Shaping a nanobody for a Legionella YCII-related domain-containing protein

The starting design is a 119-residue nanobody with no reliably predicted position on its target, a YCII-related domain-containing protein from Legionella. All structures and outcomes here are computed, and none has been confirmed by experiment.

The target sequence, possibly one domain of the protein: MYEEFPFENYYAFLCSDNNDSIAKRKIAREAHVARLNHLKKEGRLLLAGPLLNPEHLDIPTGGLIIAQFNTLVEAKQWLHEEPYLKTNAYKKVDIHAFKNVFINSST

The starting nanobody: QWQLVESGGGLVQAGGSLRLSCTASGFTFSDNALGWYRQTAGNEREWVAFILTSGSTNYADSVKGRFTISRDNAKNTVYLQMNSLKPEDTAVYYCATTEVVDGTASLYWGQGTPVTVSS

Structure prediction before any mutation:
Amino acid sequence: MYEEFPFENYYAFLCSDNNDSIAKRKIAREAHVARLNHLKKEGRLLLAGPLLNPEHLDIPTGGLIIAQFNTLVEAKQWLHEEPYLKTNAYKKVDIHAFKNVFINSST
Amino acid sequence: QWQLVESGGGLVQAGGSLRLSCTASGFTFSDNALGWYRQTAGNEREWVAFILTSGSTNYADSVKGRFTISRDNAKNTVYLQMNSLKPEDTAVYYCATTEVVDGTASLYWGQGTPVTVSS
């Protein structure tokens, strides 16, 4: 089934927040957003946003980023520079290869 | 097997200076950003500074203008020059780098070096 859909070099980054992550995010937010805007300007960003506590939507629990990189090595190198890891806002980030099988857009 | 070994901590009077070192082995040092962090008893580790593979640096507001992070890729060493030290800088100082194992990125920590700043 999935063999019918080509791998388009998308990687999904499933990010988990540390305790008291709001202050840690604030320290690094500008640098973090700049990195995502760079990917967006290159047409490589599929989506990015915070994951939230579903019962308390003002409380971040993590993040989800899906973007294109030529190789897994490049994706890991990009993640090594992640400001939210450096300020301890993210406890960890899990990398997955992602196939974009269903998208809710035209054509 | 990665190693990060901090050194250079000790007792110093307020207004004084210390230089911390962190020597790395077991990974390609020039491909990794490194950071300094500190921890006081009963608190979580606080980010202090980091240096990217490009050489670009960033600092916590509490240390800007007083601390300088630098790296020597030939020696696999990152430094923290701490000037104009204050009693509130008293902490155990750790270096750390991002480790990616089995598709999971997280910080890999050194053992720490204690710094005490007396008034």

Residues are numbered sequentially along each chain, not by an antibody scheme. Each step makes substitutions in the template, the best nanobody so far, and is compared with it.

1. What does Thr98Gln + Thr104Phe do in the third binding loop, CDR3? It is computed to be unfavorable. Two small hydroxyl-bearing side chains give way to a longer amide and an aromatic ring, but neither design has a dependable placement, so contacts cannot explain the result.

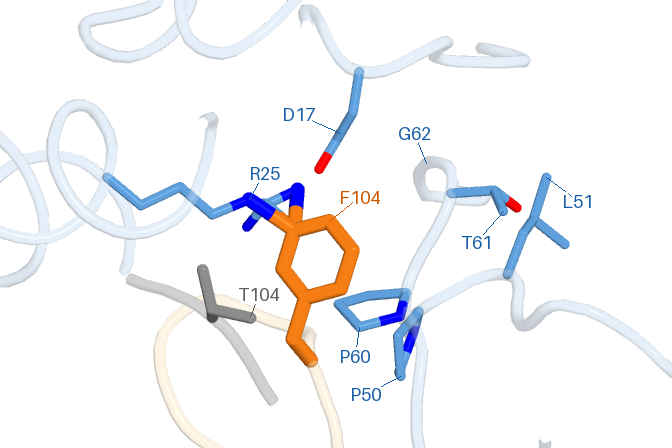
Thr104Phe near target Asp17, Arg25 and Pro60, with the old binder laid onto the new pose, the old side chain gray, the new one orange and target residues blue. In every panel, a dashed line is a polar contact in that particular model; the discussion ignores those that don't recur across predictions.

2. How does Thr98Ser + Thr104His fare at the same positions? It comes out behind in the prediction. Serine drops a methyl group and histidine adds a polar ring, while the nanobody's position remains uncertain.

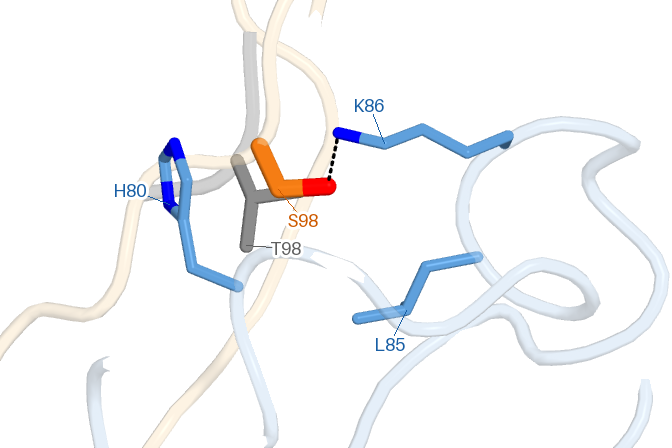
Thr98Ser with target His80, Leu85 and Lys86.

3. What follows from Asn32Ser + Thr104Pro? The result is a predicted loss. A CDR1 side chain shortens and proline restricts the CDR3 backbone, again without a trustworthy pose to interpret.

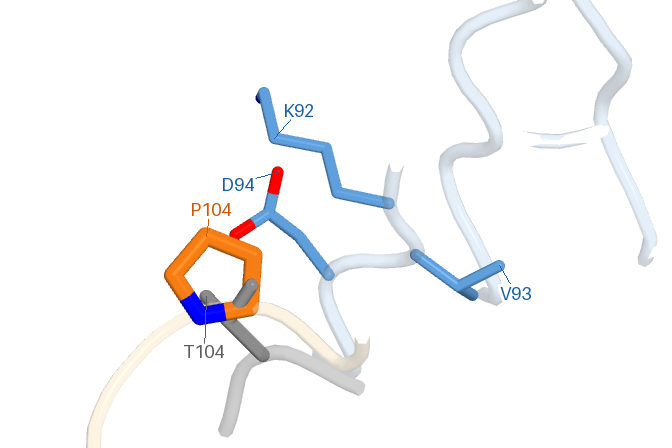
Thr104Pro with target Lys92, Val93 and Asp94.

4. What is the effect of Asp102Gly + Gly103Leu? It is predicted to boost binding greatly, and this design becomes the template. The previously unplaced nanobody now has defined contacts in CDR3. The Gly102 backbone hydrogen-bonds to target Lys76, while Leu103 rests against Leu72 on a target helix and forms a backbone hydrogen bond with Ile95 on a target strand. Glycine may let the loop turn while leucine supplies a hydrophobic anchor, though their contributions cannot be separated.

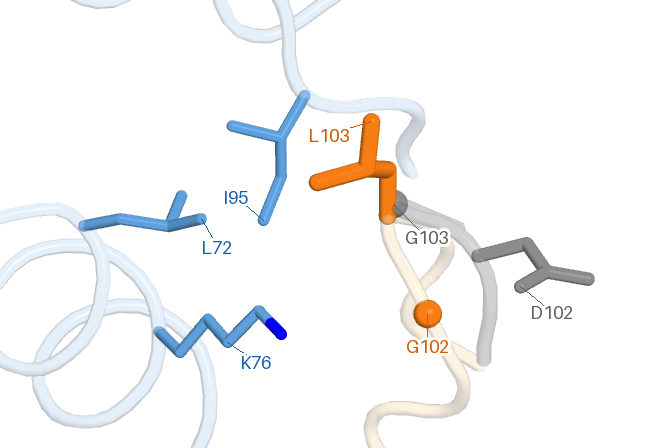
Asp102Gly + Gly103Leu with target Leu72, Lys76 and Ile95.

5. How does the template respond to Thr98Tyr + Gly102Glu? There is a large predicted loss. In the template, Thr98 lies against target His80 and hydrogen-bonds to it through its backbone, and Gly102 bonds to target Lys76. The variant has no reliable placement. Although glutamate could in principle pair with lysine, the larger side chains may disturb these close backbone approaches.

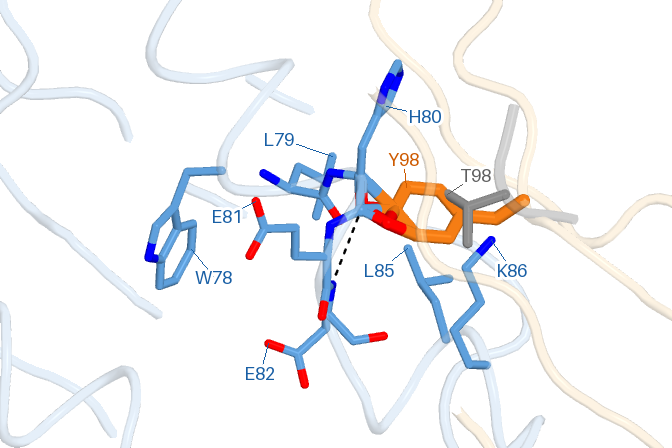
Thr98Tyr with target residues including Leu79, His80 and Glu81.

6. What happens with Thr98Gln + Thr104Gly? The pair is computed to be strongly unfavorable. Thr98 contacts target His80 in the template, while Thr104 leans on target Lys92 and hydrogen-bonds to target Asp94. With both replaced, the pose becomes uncertain. Glycine has no side chain for those strand contacts, and glutamine may fit poorly beside the helix.

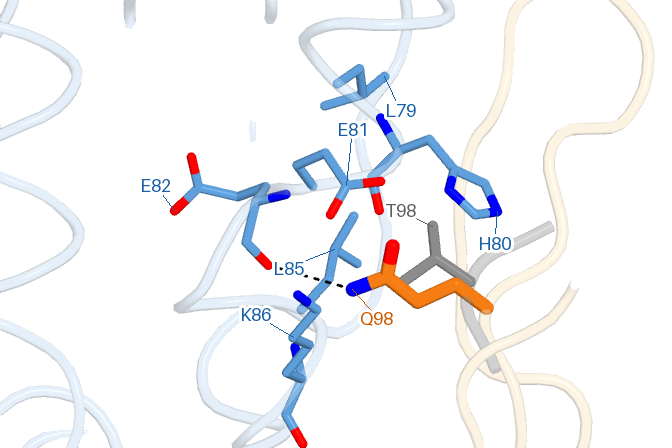
Thr98Gln with target residues including His80, Leu85 and Lys86.

7. Where does Ala33Asp + Thr98His leave the design? It falls far behind in the prediction. Ala33 in CDR1 only grazes target Lys86, whereas Thr98 engages target His80 closely. The variant cannot be placed with confidence, so no pairing of aspartate with the lysine can be claimed. Losing Thr98 is a plausible cause, but is not tested alone.

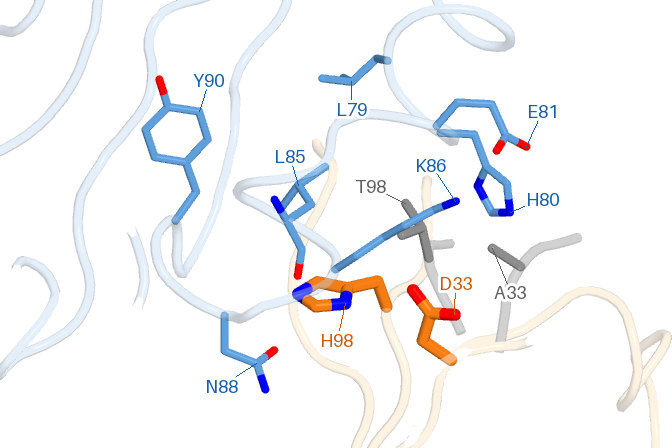
Ala33Asp + Thr98His with target residues including His80, Glu81 and Lys86.

8. What comes of Ala33Val + Leu107Arg? It is predicted to diminish binding sharply. Ala33 has only its light contact with target Lys86, but Leu107 in CDR3 sits against target Asn88. The defined pose disappears, perhaps because a long, charged arginine suits that spot poorly, or because valine crowds CDR1.

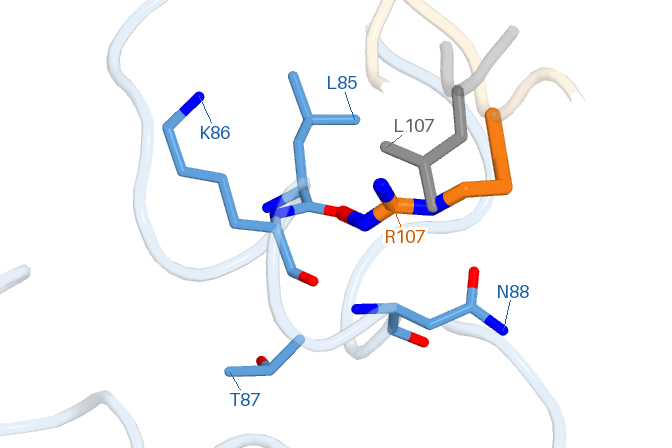
Leu107Arg with target Leu85, Lys86, Thr87 and Asn88.

9. What does Phe50Gln + Leu52Glu do in CDR2? It brings a large predicted gain, and both substitutions join the template. Previously, both hydrophobic side chains lie against target Lys86. Gln50 keeps that contact, and Glu52 forms a salt bridge with the lysine. Polar partners probably suit this charged residue better, even though Glu52 also comes near the negative charge of target Glu81. The credit belongs to the pair.

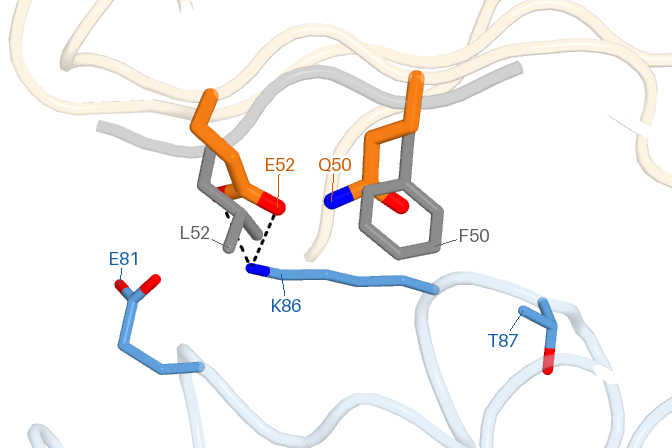
Phe50Gln + Leu52Glu with target Glu81, Lys86 and Thr87.

10. How does Val100Asn + Leu107Ile compare? It comes out far behind in the prediction. Val100 nestles against target Lys76 and His80, whereas Asn100 instead hydrogen-bonds to the Lys76 backbone. Leu107 fits against target Leu85 and Asn88, which isoleucine only brushes. In the nanobody framework, Glu44 loses its contacts with target Asn19 and approaches the like-charged target Asp20, and Trp47 loses its packing with target Thr87. Altered CDR3 packing seems to shift the wider interface.

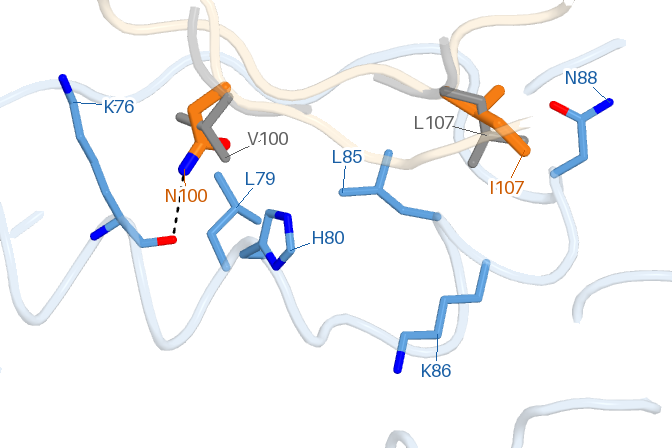
Val100Asn + Leu107Ile with target residues including Lys76, His80, Leu85 and Asn88.

11. What results from Gln50Tyr + Leu107Ser? The change is computed to be unfavorable. Tyrosine meets target Lys86 as glutamine does, but serine makes only glancing contact with target Leu85, Asn88 and Lys91. The missing leucine packing is the more visible explanation, although tyrosine may also matter.

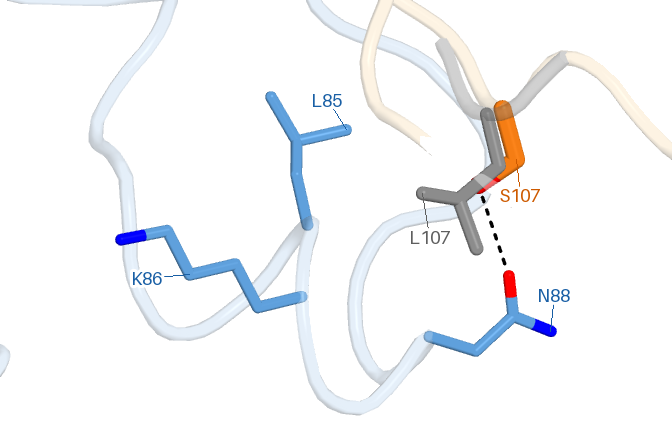
Leu107Ser with target Leu85, Lys86 and Asn88.

12. What about Thr104Val + Leu107Ser? This gives a large predicted loss. The template's contacts from Thr104 to target Lys92 and Asp94, and from Leu107 to target Leu85 and Asn88, give way to an uncertain pose. Valine resembles threonine in shape but lacks its hydroxyl. The milder result with Leu107Ser in step 11 suggests that the hydrogen bond to Asp94 matters, unless Tyr50 was compensating there.

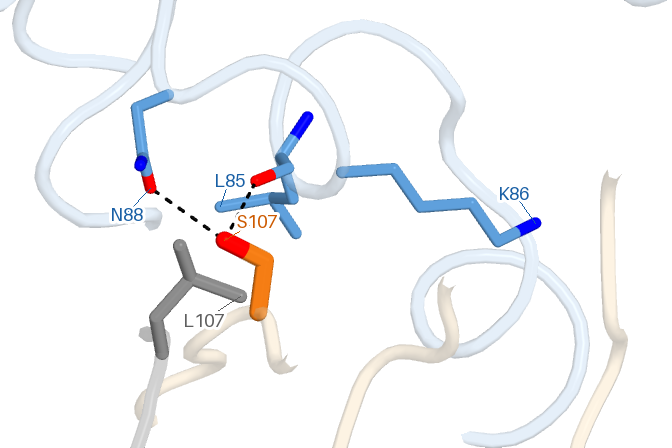
Leu107Ser beside target Leu85, Lys86 and Asn88.

13. How does Thr104Ser + Leu107Phe turn out? It is predicted to diminish binding greatly. The same template contacts are at stake, and again no dependable placement emerges. Serine keeps a hydroxyl and phenylalanine stays hydrophobic, so shape probably matters as well as chemical class at one or both positions.

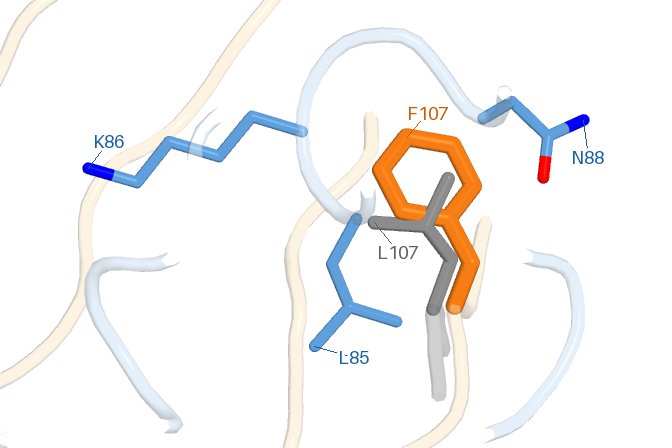
Leu107Phe with target Leu85, Lys86 and Asn88.

14. What is the outcome of Asp31Glu + Ser106Gly? It is a predicted loss. Asp31 in CDR1 just reaches target His80, and glutamate finds no consistent partner. Ser106 lies against target Lys92, whereas glycine merely skims target Leu85 and Lys91. Removing that side chain may both cost packing and loosen CDR3.

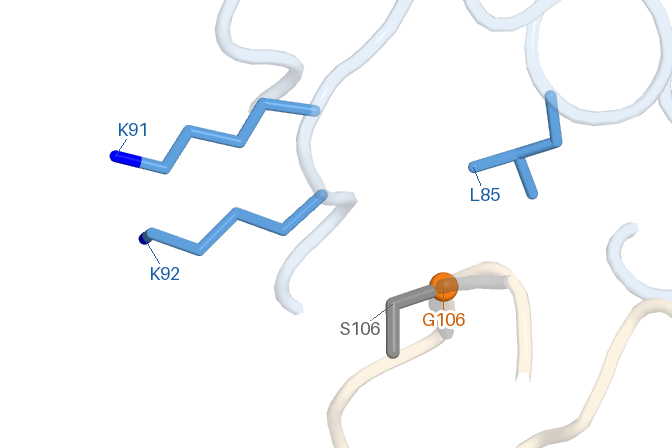
Ser106Gly with target Leu85, Lys91 and Lys92.

15. What does Asn32His + Ala105Phe bring? It comes out behind in the prediction. Ala105 touches target Leu79 and pairs its backbone with that of target Val93. Phenylalanine keeps both contacts and also reaches target Lys76, His80, Leu85 and Ile95. However, the hydrogen bonds from nanobody positions 32 and 98 to target His80 vanish, as does Val100's packing. The ring may displace its neighbors, so more contact at one position need not improve the whole interface.

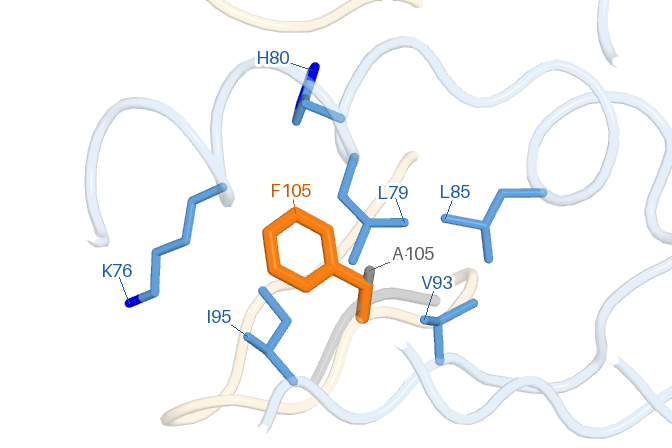
Ala105Phe with target Lys76, Leu79, His80, Leu85, Val93 and Ile95.

16. How does Thr104Phe + Ser106Trp fare? It is computed to be strongly unfavorable. Phe104 rests against target Asp94 without threonine's hydrogen bond or its contact with target Lys92. Trp106 gives up serine's packing on that lysine and only grazes target Leu85 and Lys91. This charged face of the strand appears to suit small polar side chains better than bulky rings.

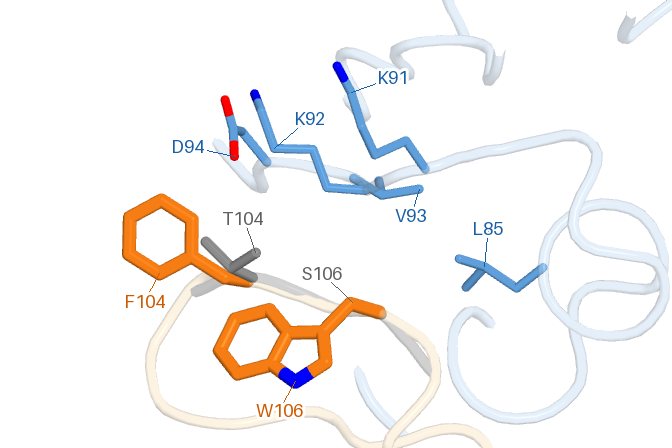
Thr104Phe + Ser106Trp with target Leu85, Lys91, Lys92, Val93 and Asp94.

The best design overall is the template from step 9, carrying Phe50Gln + Leu52Glu + Asp102Gly + Gly103Leu. It comes out far ahead of the start in the prediction, with a confidently modelled interface.

Its sequence: QWQLVESGGGLVQAGGSLRLSCTASGFTFSDNALGWYRQTAGNEREWVAQIETSGSTNYADSVKGRFTISRDNAKNTVYLQMNSLKPEDTAVYYCATTEVVGLTASLYWGQGTPVTVSS

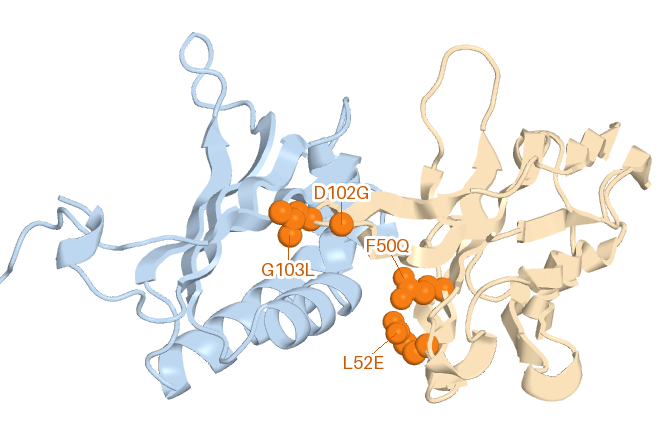
The whole final complex, with the target pale blue, the nanobody pale orange and side chains that differ from the start as orange spheres.

The predictions favor a CDR3 that lies along the target strand and against the neighboring helix. Nanobody Leu103 and Ala105 make backbone hydrogen bonds with target Ile95 and Val93, and their nonpolar side chains meet target Leu72 and Leu79. Around them, the favored loop has flexible Gly102, small polar Thr104 and Ser106 facing the charged strand, and hydrophobic Leu107 against target Leu85 and Asn88. Compact Thr98 and Val100, with hydrogen-bonding Asn32, surround target His80.

At target Lys86, the predictions prefer polar Gln50 and acidic Glu52 to the original hydrophobic pair. The framework extends the interface: Tyr37 meets target Lys86, Glu44 meets target Asn19, Trp47 lies on target Ile27 and Thr87, and Arg45 and Trp109 contact target Asn88.

The predictions disfavor replacing Thr98, Thr104 or Leu107, even with similar residues, as well as large rings at positions 104 to 106 and glycine at 104 or 106. Because every substitution comes paired with another, these preferences for individual positions remain inferences.